Q: What surface of the target does this binder cover?

A: A mostly helical face of an HPt domain-containing protein from Bacteroidota, where nonpolar side chains lie among glutamines and other polar residues. Every structure and outcome here is a model's prediction, untested by experiment.

Q: The target sequence is: MDIKWNTSLLDLKNLIGISRGDPDQILKYLEQFQKLIPPRLAQLQQGLGKKDREMIRKIVHQMSPQLQFFGIEGIGTTITRLEFEYETLPMEELEDLVKHLIINLESALLEIVRIIRTYFK

The binder is a nanobody that starts as: EVQLVESGGGLVQPGGSLRLSCTASGMIFGINSMGWYRQAPGNQRELAATIKSDGTAYYADSVKGRFTISRDKNTVYLQMNSLKPEDTAVYYCHLFGLGEDLLPEEYWGQGTQVTVSS

Predicted complex (target, then binder):
């Protein structure tokens, strides 16, 4: 199936490739990712509020392969810096990176919801 | 299942060079990063170098400027130059990636010995 839903926020080629274009499998992965994002946003907000560098790094590390698979654009450097520089970054800069990640995840979630509604429901 | 096959370790004099390689085989749904951790006797395993799928690399402070990590698809390389006795350790290939269920998974090699001694 040749589906053209790539957006500036998401590069879906990995998801489509793994699914071999099967719409039922594509929807399954989209719904899985949709369910993964809100708990991670809550955890990031909690880490940000507590200024907890270790909590933030742990959450980001766990998410990194999922975010890469789903092709969320513009966050690769943010993820890497939070994973490896979390102890040494000035707190203000760490918080800015976390806020940048949160904004991109919220935007990706909205786009996933829109894709599901438009093409599958 | 994923298997990691390492090569390139050995005995070398201080100031010498070695190149490690590690190839991942099996069904891999997404590689987030590959790299090496090392463990000297009596110590905890520590990161030496890692490289993300987009080419971004990170190095421990103790190896910066001497080690270079690179990746070609499912194979990762560690070029180790200007080796010091304190680099003596077992080097473990590490792969962090994504399983079929979209959950993160880690894989480790068996380890390859690097010994730097005169």
């Amino acid at each position: 199936m040749d589906i053209k839903w790539n957006t500036s926020l998401l590069d879906l080629k990995n998801l489509i490739g793994i699914s071999r274009g099967d719409p039922d499998q594509i929807l399954k992965y989209l719904e899985q990712f949709q369910k993964l994002i809100p708990p991670r946003l809550a955890q990031l907000q909690q880490g940000l509020g507590k200024k907890d560098r270790e909590m933030i790094r742990k959450i980001v590390h766990q998410m990194s392969p999922q975010l890469q698979f789903f092709g969320i654009e513009g966050i690769g450097t943010t993820i890497t810096r939070l994973e490896f520089e979390y102890e040494t970054l000035p707190m203000e800069e760490l918080e800015d990176l976390v806020k940048h990640l949160i904004i991109n995840l919220e935007s990706a979630l909205l786009e996933i919801v829109r894709i599901i509604r438009t093409y599958f429901k | 299942e994923v298997q990691l096959v390492e090569s390139g370790g050995g005995l070398v004099q201080p100031g010498g060079s070695l190149r490690l390689s590690c190839t991942a085989s099996g069904m891999i749904f997404g590689i987030n990063s590959m790299g090496w951790y090392r463990q000297a006797p009596g110590n905890q395993r520590e990161l030496a170098a890692t490289i993300k799928s987009d080419g971004t690399a990170y190095y421990a402070d103790s190896v910066k400027g001497r080690f270079t990590i690179s990746r070609d698809k499912n194979t990762v390389y560690l070029q180790m130059n200007s080796l010091k006795p304190e680099d003596t350790a077992v080097y473990y290939c590490h792969l962090f990636g994504l399983g079929e269920d979209l959950l993160p998974e880690e894989y480790w090699g068996q380890g390859t010995q690097v010994t730097v001694s005169s």

How do they meet?

A: With each chain numbered sequentially, the binder's CDR1 loop reaches target Ile18, Ser64 and Gln68. CDR2 extends from target Gln68 to Phe84, and CDR3 covers target His61 to Phe69, along with Tyr29 and Gln32.

Q: The first round makes the binder substitutions Thr50Phe/Pro104Lys. What happens?

A: The calculation disfavors the pair. Originally, binder Thr50 rests against target Phe84 and binder Pro104 against target Gln62. The variant cannot be placed reliably, so neither substitution can be singled out. The starting sequence remains the working design, which each round builds on until something improves on it.

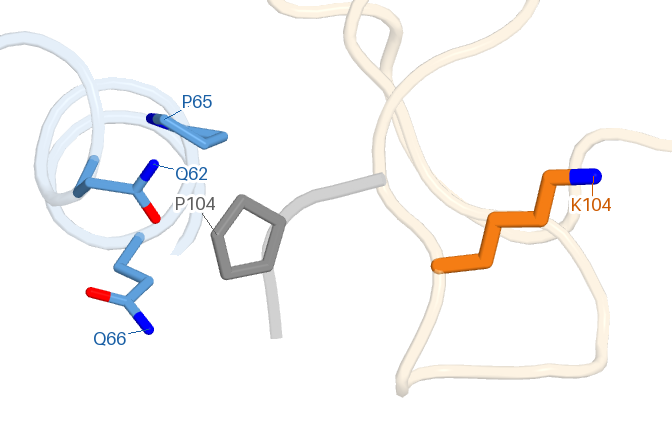
Pro104Lys, overlaid on the earlier pose near target Gln62, Pro65 and Gln66, with the old side chain gray, the new one orange and target residues blue. Only one of the repeated predictions is pictured each time, with dashes for its possible hydrogen bonds; the discussion ignores those that don't recur across predictions.

Q: What about Tyr58Trp/Phe96Arg?

A: This pair is favored and becomes the working design. In CDR2, Trp58 lies against target Phe84 as tyrosine did. In CDR3, Arg96 keeps the packing against target His61 and Pro65 and adds a hydrogen bond to the His61 backbone. Arginine's long stem and polar tip can serve both purposes, though either substitution could account for the gain.

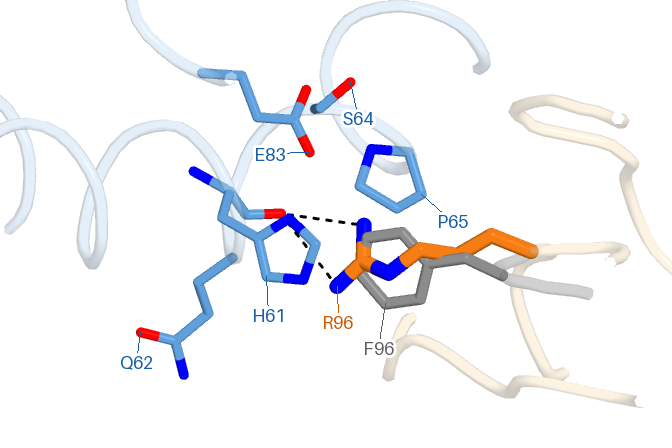
Phe96Arg beside target His61, Ser64 and Pro65.

Q: And Arg96Lys?

A: It is disfavored, so arginine stays. Lysine retains the contacts with target His61 and Pro65, and even adds a salt bridge to Glu83. Binder Lys52 loses its hydrogen bond to target Ser64, but overall the contacts do not clearly explain the result.

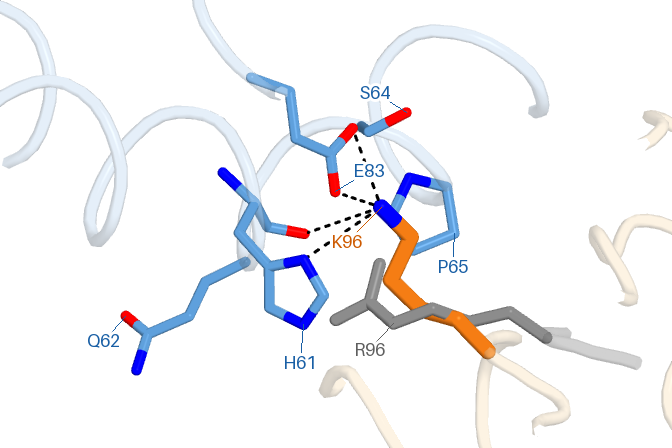
Arg96Lys near target His61, Pro65 and Glu83.

Q: How does Asp54Met in CDR2 fare?

A: The calculation disfavors it. Aspartate only grazes target Gln68 and Gly76, while methionine settles against Gln68. Meanwhile binder Phe29 loses contact with target Phe69, which may outweigh the local gain.

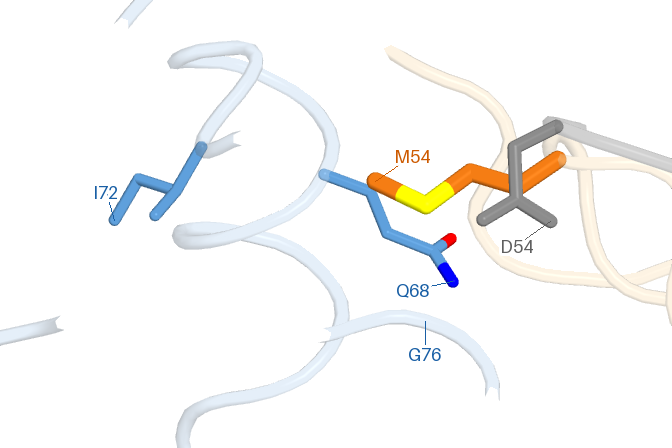
Asp54Met with target Gln68, Ile72 and Gly76.

Q: What comes of Leu102Gly/Glu106Thr in CDR3?

A: They are strongly disfavored. Binder Leu102 normally nestles among target Tyr29, Gln32, Phe69 and Phe70, whereas binder Glu106 hardly reaches target His61. Removing leucine's side chain is a plausible cause, but the variant has no dependable pose to inspect.

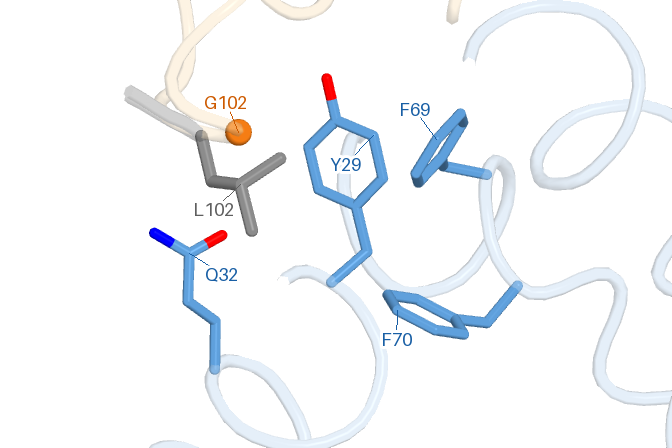
Leu102Gly with target Tyr29, Gln32, Phe69 and Phe70.

Q: And Lys52Ser/Trp58Phe, both in CDR2?

A: That combination is disfavored. Serine lacks the reach and charge of Lys52, giving up its hydrogen bond to target Ser64 and salt bridge to Glu83. Binder Phe58 still meets target Phe84 and also touches Glu85. The visible losses are at position 52, although this round does not isolate it.

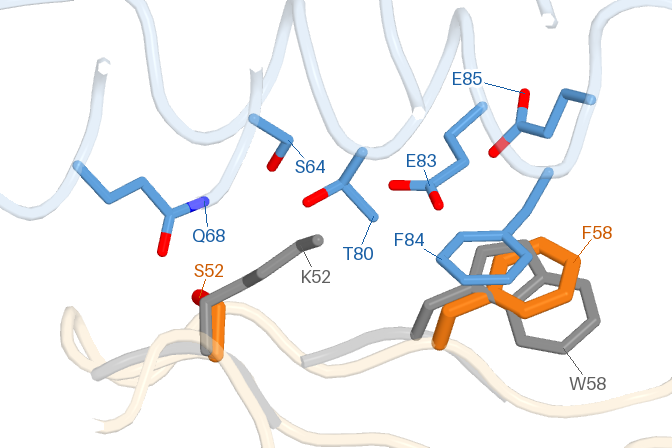
Lys52Ser/Trp58Phe near target Ser64, Glu83, Phe84 and Glu85.

Q: What does Lys52Arg do?

A: The calculation strongly favors it, and it joins the working design. Arginine hydrogen-bonds to target Ser64 and Gln68 and lies against Gly76 and Ile79. Binder Ser53 and Thr56 also gain packing, against target Gln68 and Gly76 respectively. Lysine's salt bridge to target Glu83 disappears, suggesting that the fit of arginine's broad, flat tip matters more than that charge pair.

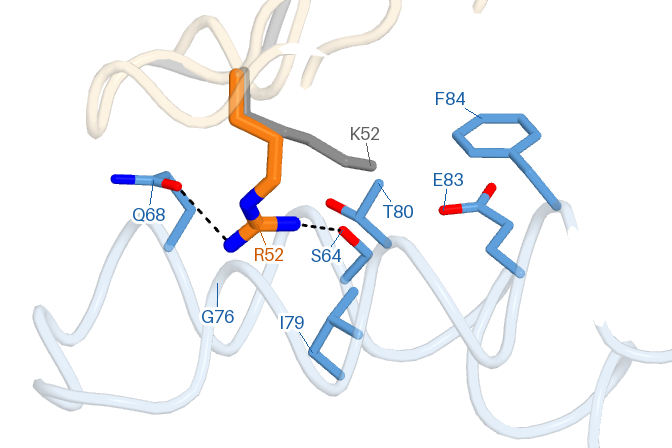
Lys52Arg among target Ser64, Gln68, Gly76, Ile79 and Glu83.

Q: How about Thr56Tyr, along the same loop?

A: It is heavily disfavored. Threonine sits against target Gly76, while tyrosine lies on Thr77 and Thr80 instead. Target Gln68 loses its hydrogen bond from binder Arg52 and its packing with binder Ser53, so the bulky ring may unsettle its neighbors.

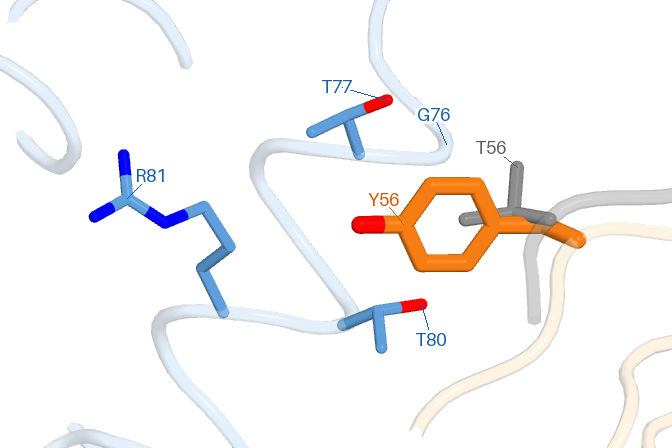
Thr56Tyr beside target Gly76, Thr77 and Thr80.

Q: What happens with Leu102Gly alone?

A: The calculation disfavors it by a wide margin. Packing against target Tyr29, Gln32, Phe69 and Phe70 vanishes, as does the backbone hydrogen bond to Gln66. Glycine probably leaves this aromatic patch uncovered and makes the loop more flexible.

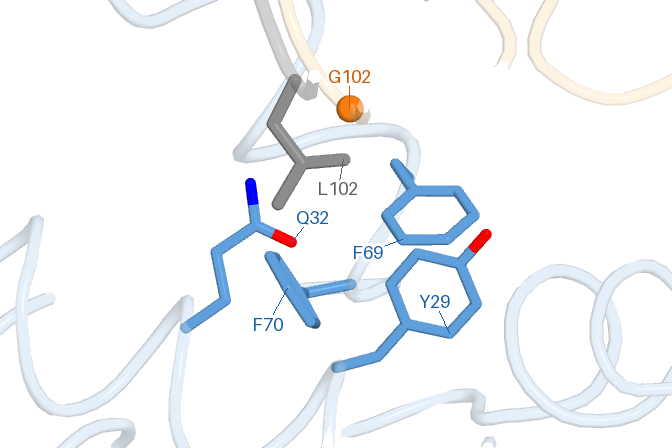
Leu102Gly facing target Tyr29, Gln32, Phe69 and Phe70.

Q: And Arg52Phe/Asp54Gly?

A: These are strongly disfavored. Phenylalanine touches target Gln68, Thr80 and Phe84, but its ring cannot supply arginine's hydrogen bonds to Ser64 and Gln68. Binder position 54 makes little contact before or after, which points toward position 52 without proving it responsible.

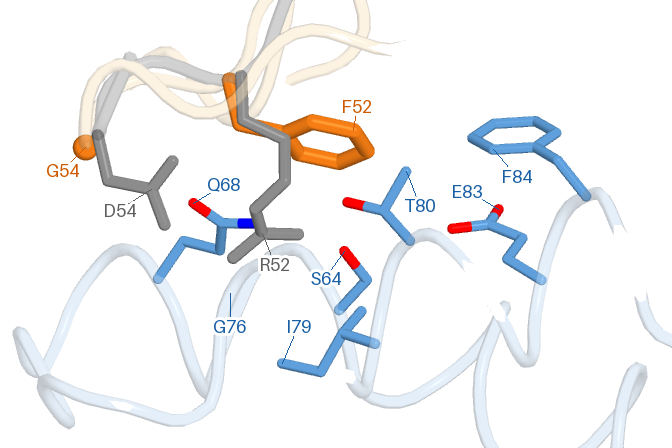
Arg52Phe/Asp54Gly near target Ser64, Gln68, Thr80 and Phe84.

Q: Where does Ser53Gly/Leu98Arg land?

A: It is sharply disfavored. In CDR3, Leu98 covers target Pro65, Gln66 and Phe69; arginine drops the Gln66 contact and brings charge to a largely nonpolar spot. Binder Gly53 trades packing against target Gln68 for a backbone hydrogen bond, and binder Arg52 loses its bond to that glutamine. Either substitution may contribute.

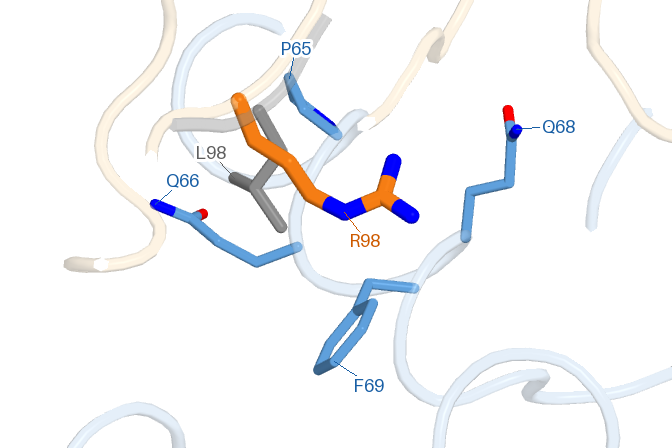
Leu98Arg with target Pro65, Gln66 and Phe69.

Q: What about Phe29Trp/Arg52Val?

A: The calculation strongly disfavors them. In CDR1, Phe29 touches target Ile18, Tyr29 and Phe69; tryptophan keeps Ile18 and hydrogen-bonds to the tyrosine, but leaves Phe69. Binder Val52 only brushes target Thr80, replacing none of arginine's bonds. The cost cannot be divided between the two.

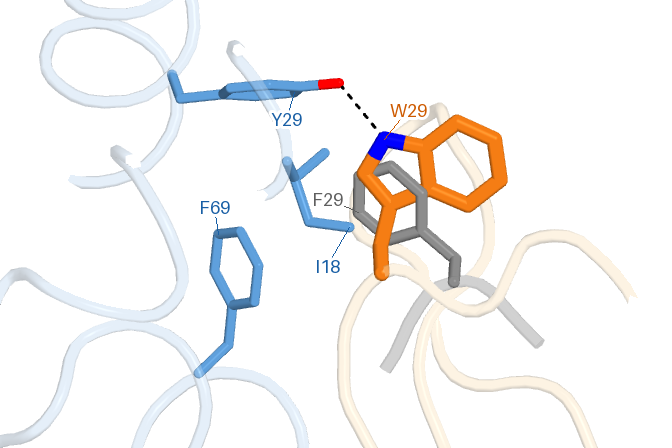
Phe29Trp beside target Ile18, Tyr29 and Phe69.

Q: And Arg52Phe/Pro104Ala?

A: This pair is also heavily disfavored. Phenylalanine again lies against target Gln68 and Phe84 without arginine's hydrogen bonds. Alanine scarcely reaches target Pro65, where binder Pro104 rested, and losing proline's rigidity could add to the penalty.

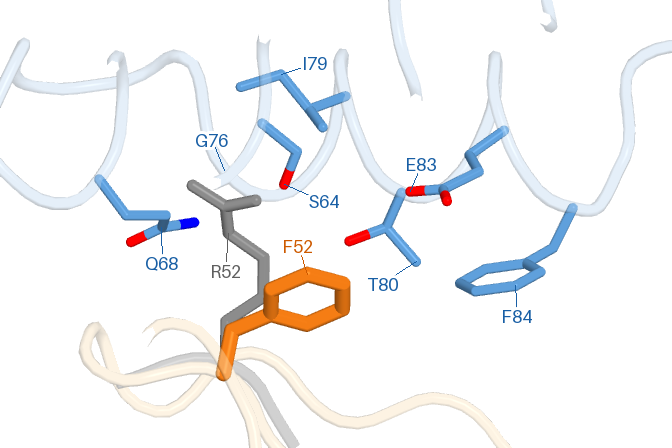
Arg52Phe near target Ser64, Gln68 and Phe84.

Q: How does Asp54Asn fare?

A: It is disfavored. Aspartate's marginal contacts give way to no lasting contact at all. Binder Ile31 gains packing, but binder Asn32 and Arg52 lose hydrogen bonds to target Ser64 and Gln68 respectively. Since methionine is disfavored too, aspartate may help indirectly, perhaps through its charge.

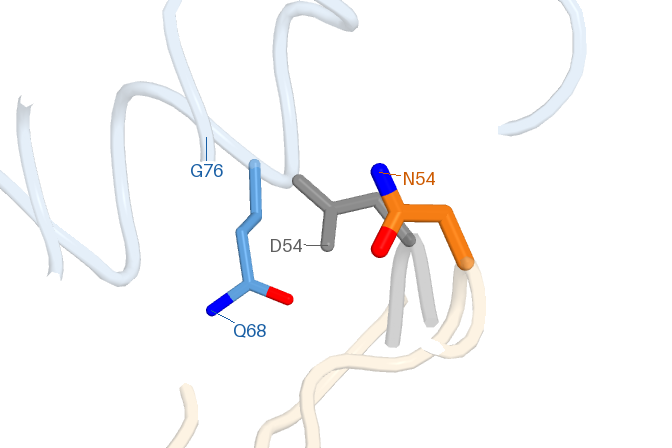
Asp54Asn with target Gln68 and Gly76.

Q: What follows from Trp58Leu?

A: The calculation strongly disfavors it. Tryptophan spans target Thr80 and Phe84 and hydrogen-bonds to Glu85, while leucine keeps only Phe84. The binder's framework residue Leu47 also loses touch with that phenylalanine. A broad aromatic side chain seems to suit this patch.

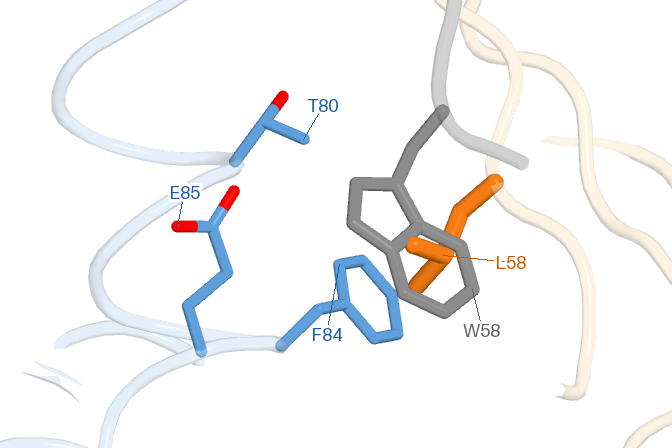
Trp58Leu beside target Thr80, Phe84 and Glu85.

Q: And Gly97Val/Leu102Val in CDR3?

A: Together they are disfavored. Binder position 97 hardly touches target Pro65 either way. Binder Val102 preserves the backbone bond to target Gln66 and packing against Tyr29, but no longer reaches Gln32, Phe69 or Phe70. Valine may simply be too short, though an effect from position 97 remains possible.

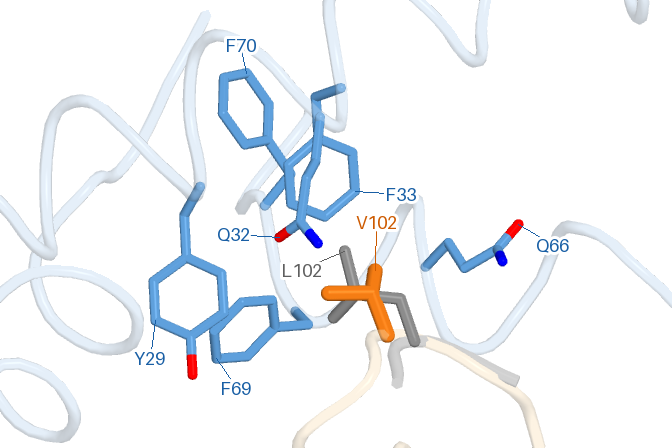
Leu102Val among target Tyr29, Gln32, Gln66, Phe69 and Phe70.

Q: What does Leu98Val do?

A: It is favored by the calculation and enters the working design. Valine covers target Pro65, Gln66 and Phe69 just as leucine did. In CDR1, Ile31 gains packing against target Asn14 and Gln68 and a backbone hydrogen bond to Asn14, while binder Phe29 and Asn32 give up some contacts. The smaller side chain may let that loop settle differently.

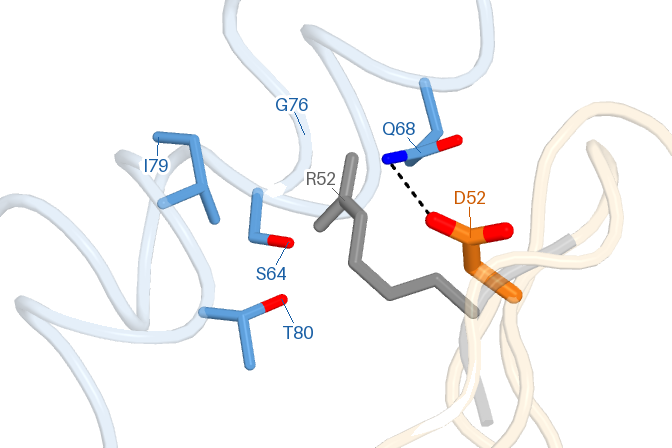
Leu98Val with target Pro65, Gln66 and Phe69.

Q: And Arg52Asp, made on the working design as it stands before Leu98Val?

A: It is strongly disfavored. Aspartate still hydrogen-bonds to target Gln68, but loses Ser64, Gly76 and Ile79. It is probably too short, and its negative charge may sit poorly near target Glu83.

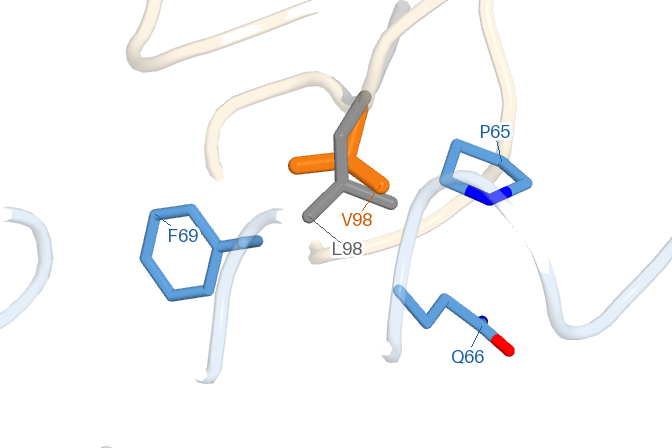
Arg52Asp near target Ser64, Gln68, Gly76 and Ile79.

Q: How about Phe29Leu, with Val98 in place?

A: The calculation disfavors it by a large margin. Leucine keeps target Ile18 but loses Phe69, and binder Ile31 loses its contacts with target Asn14 and Gln68. Phenylalanine's ring appears to bridge the patch and help position CDR1.

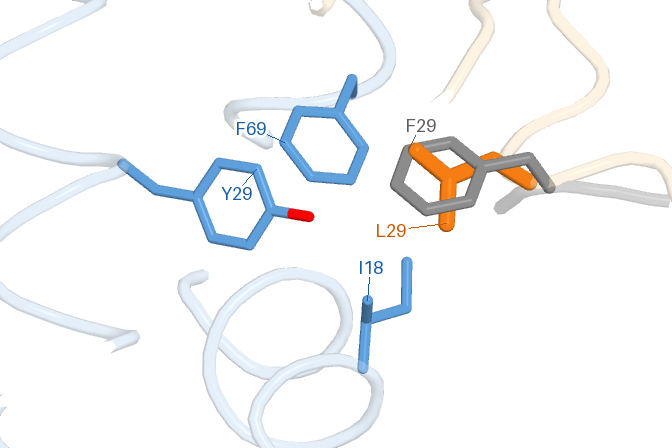
Phe29Leu beside target Ile18, Tyr29 and Phe69.

Q: Which design comes out best overall?

A: The one carrying Lys52Arg/Tyr58Trp/Phe96Arg/Leu98Val. It is strongly favored over the start, and its interface is predicted with confidence.

Its sequence is: EVQLVESGGGLVQPGGSLRLSCTASGMIFGINSMGWYRQAPGNQRELAATIRSDGTAWYADSVKGRFTISRDKNTVYLQMNSLKPEDTAVYYCHLRGVGEDLLPEEYWGQGTQVTVSS

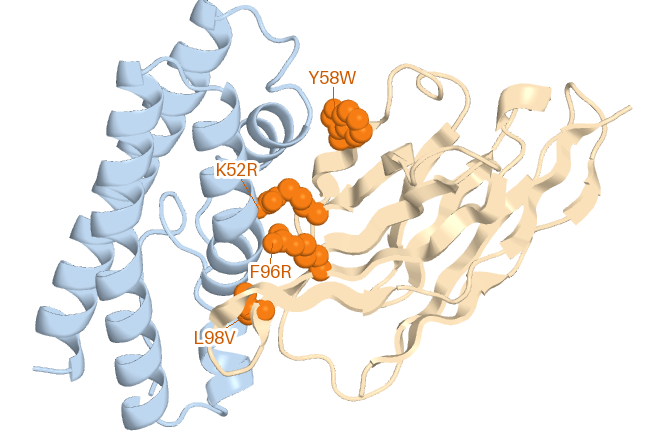
The final complex, with the target pale blue, the binder pale orange and side chains that differ from the start as orange spheres.

Q: What does this target want from a binder?

A: The predictions favor arginine at binder position 52, reaching target Ser64, Gln68, Gly76 and Ile79. Around target Phe69 they favor nonpolar side chains of particular sizes: binder Phe29, a compact Val98 and a full-length Leu102. Binder Trp58 suits the patch at target Phe84, and binder Arg96 is preferred to lysine beside target His61.

They argue against shrinking binder Phe29, Trp58 or Leu102, replacing Arg52, or putting a bulky ring at position 56. Even the lightly contacting Asp54 is better kept, and an added salt bridge or contact does not by itself mean tighter predicted binding.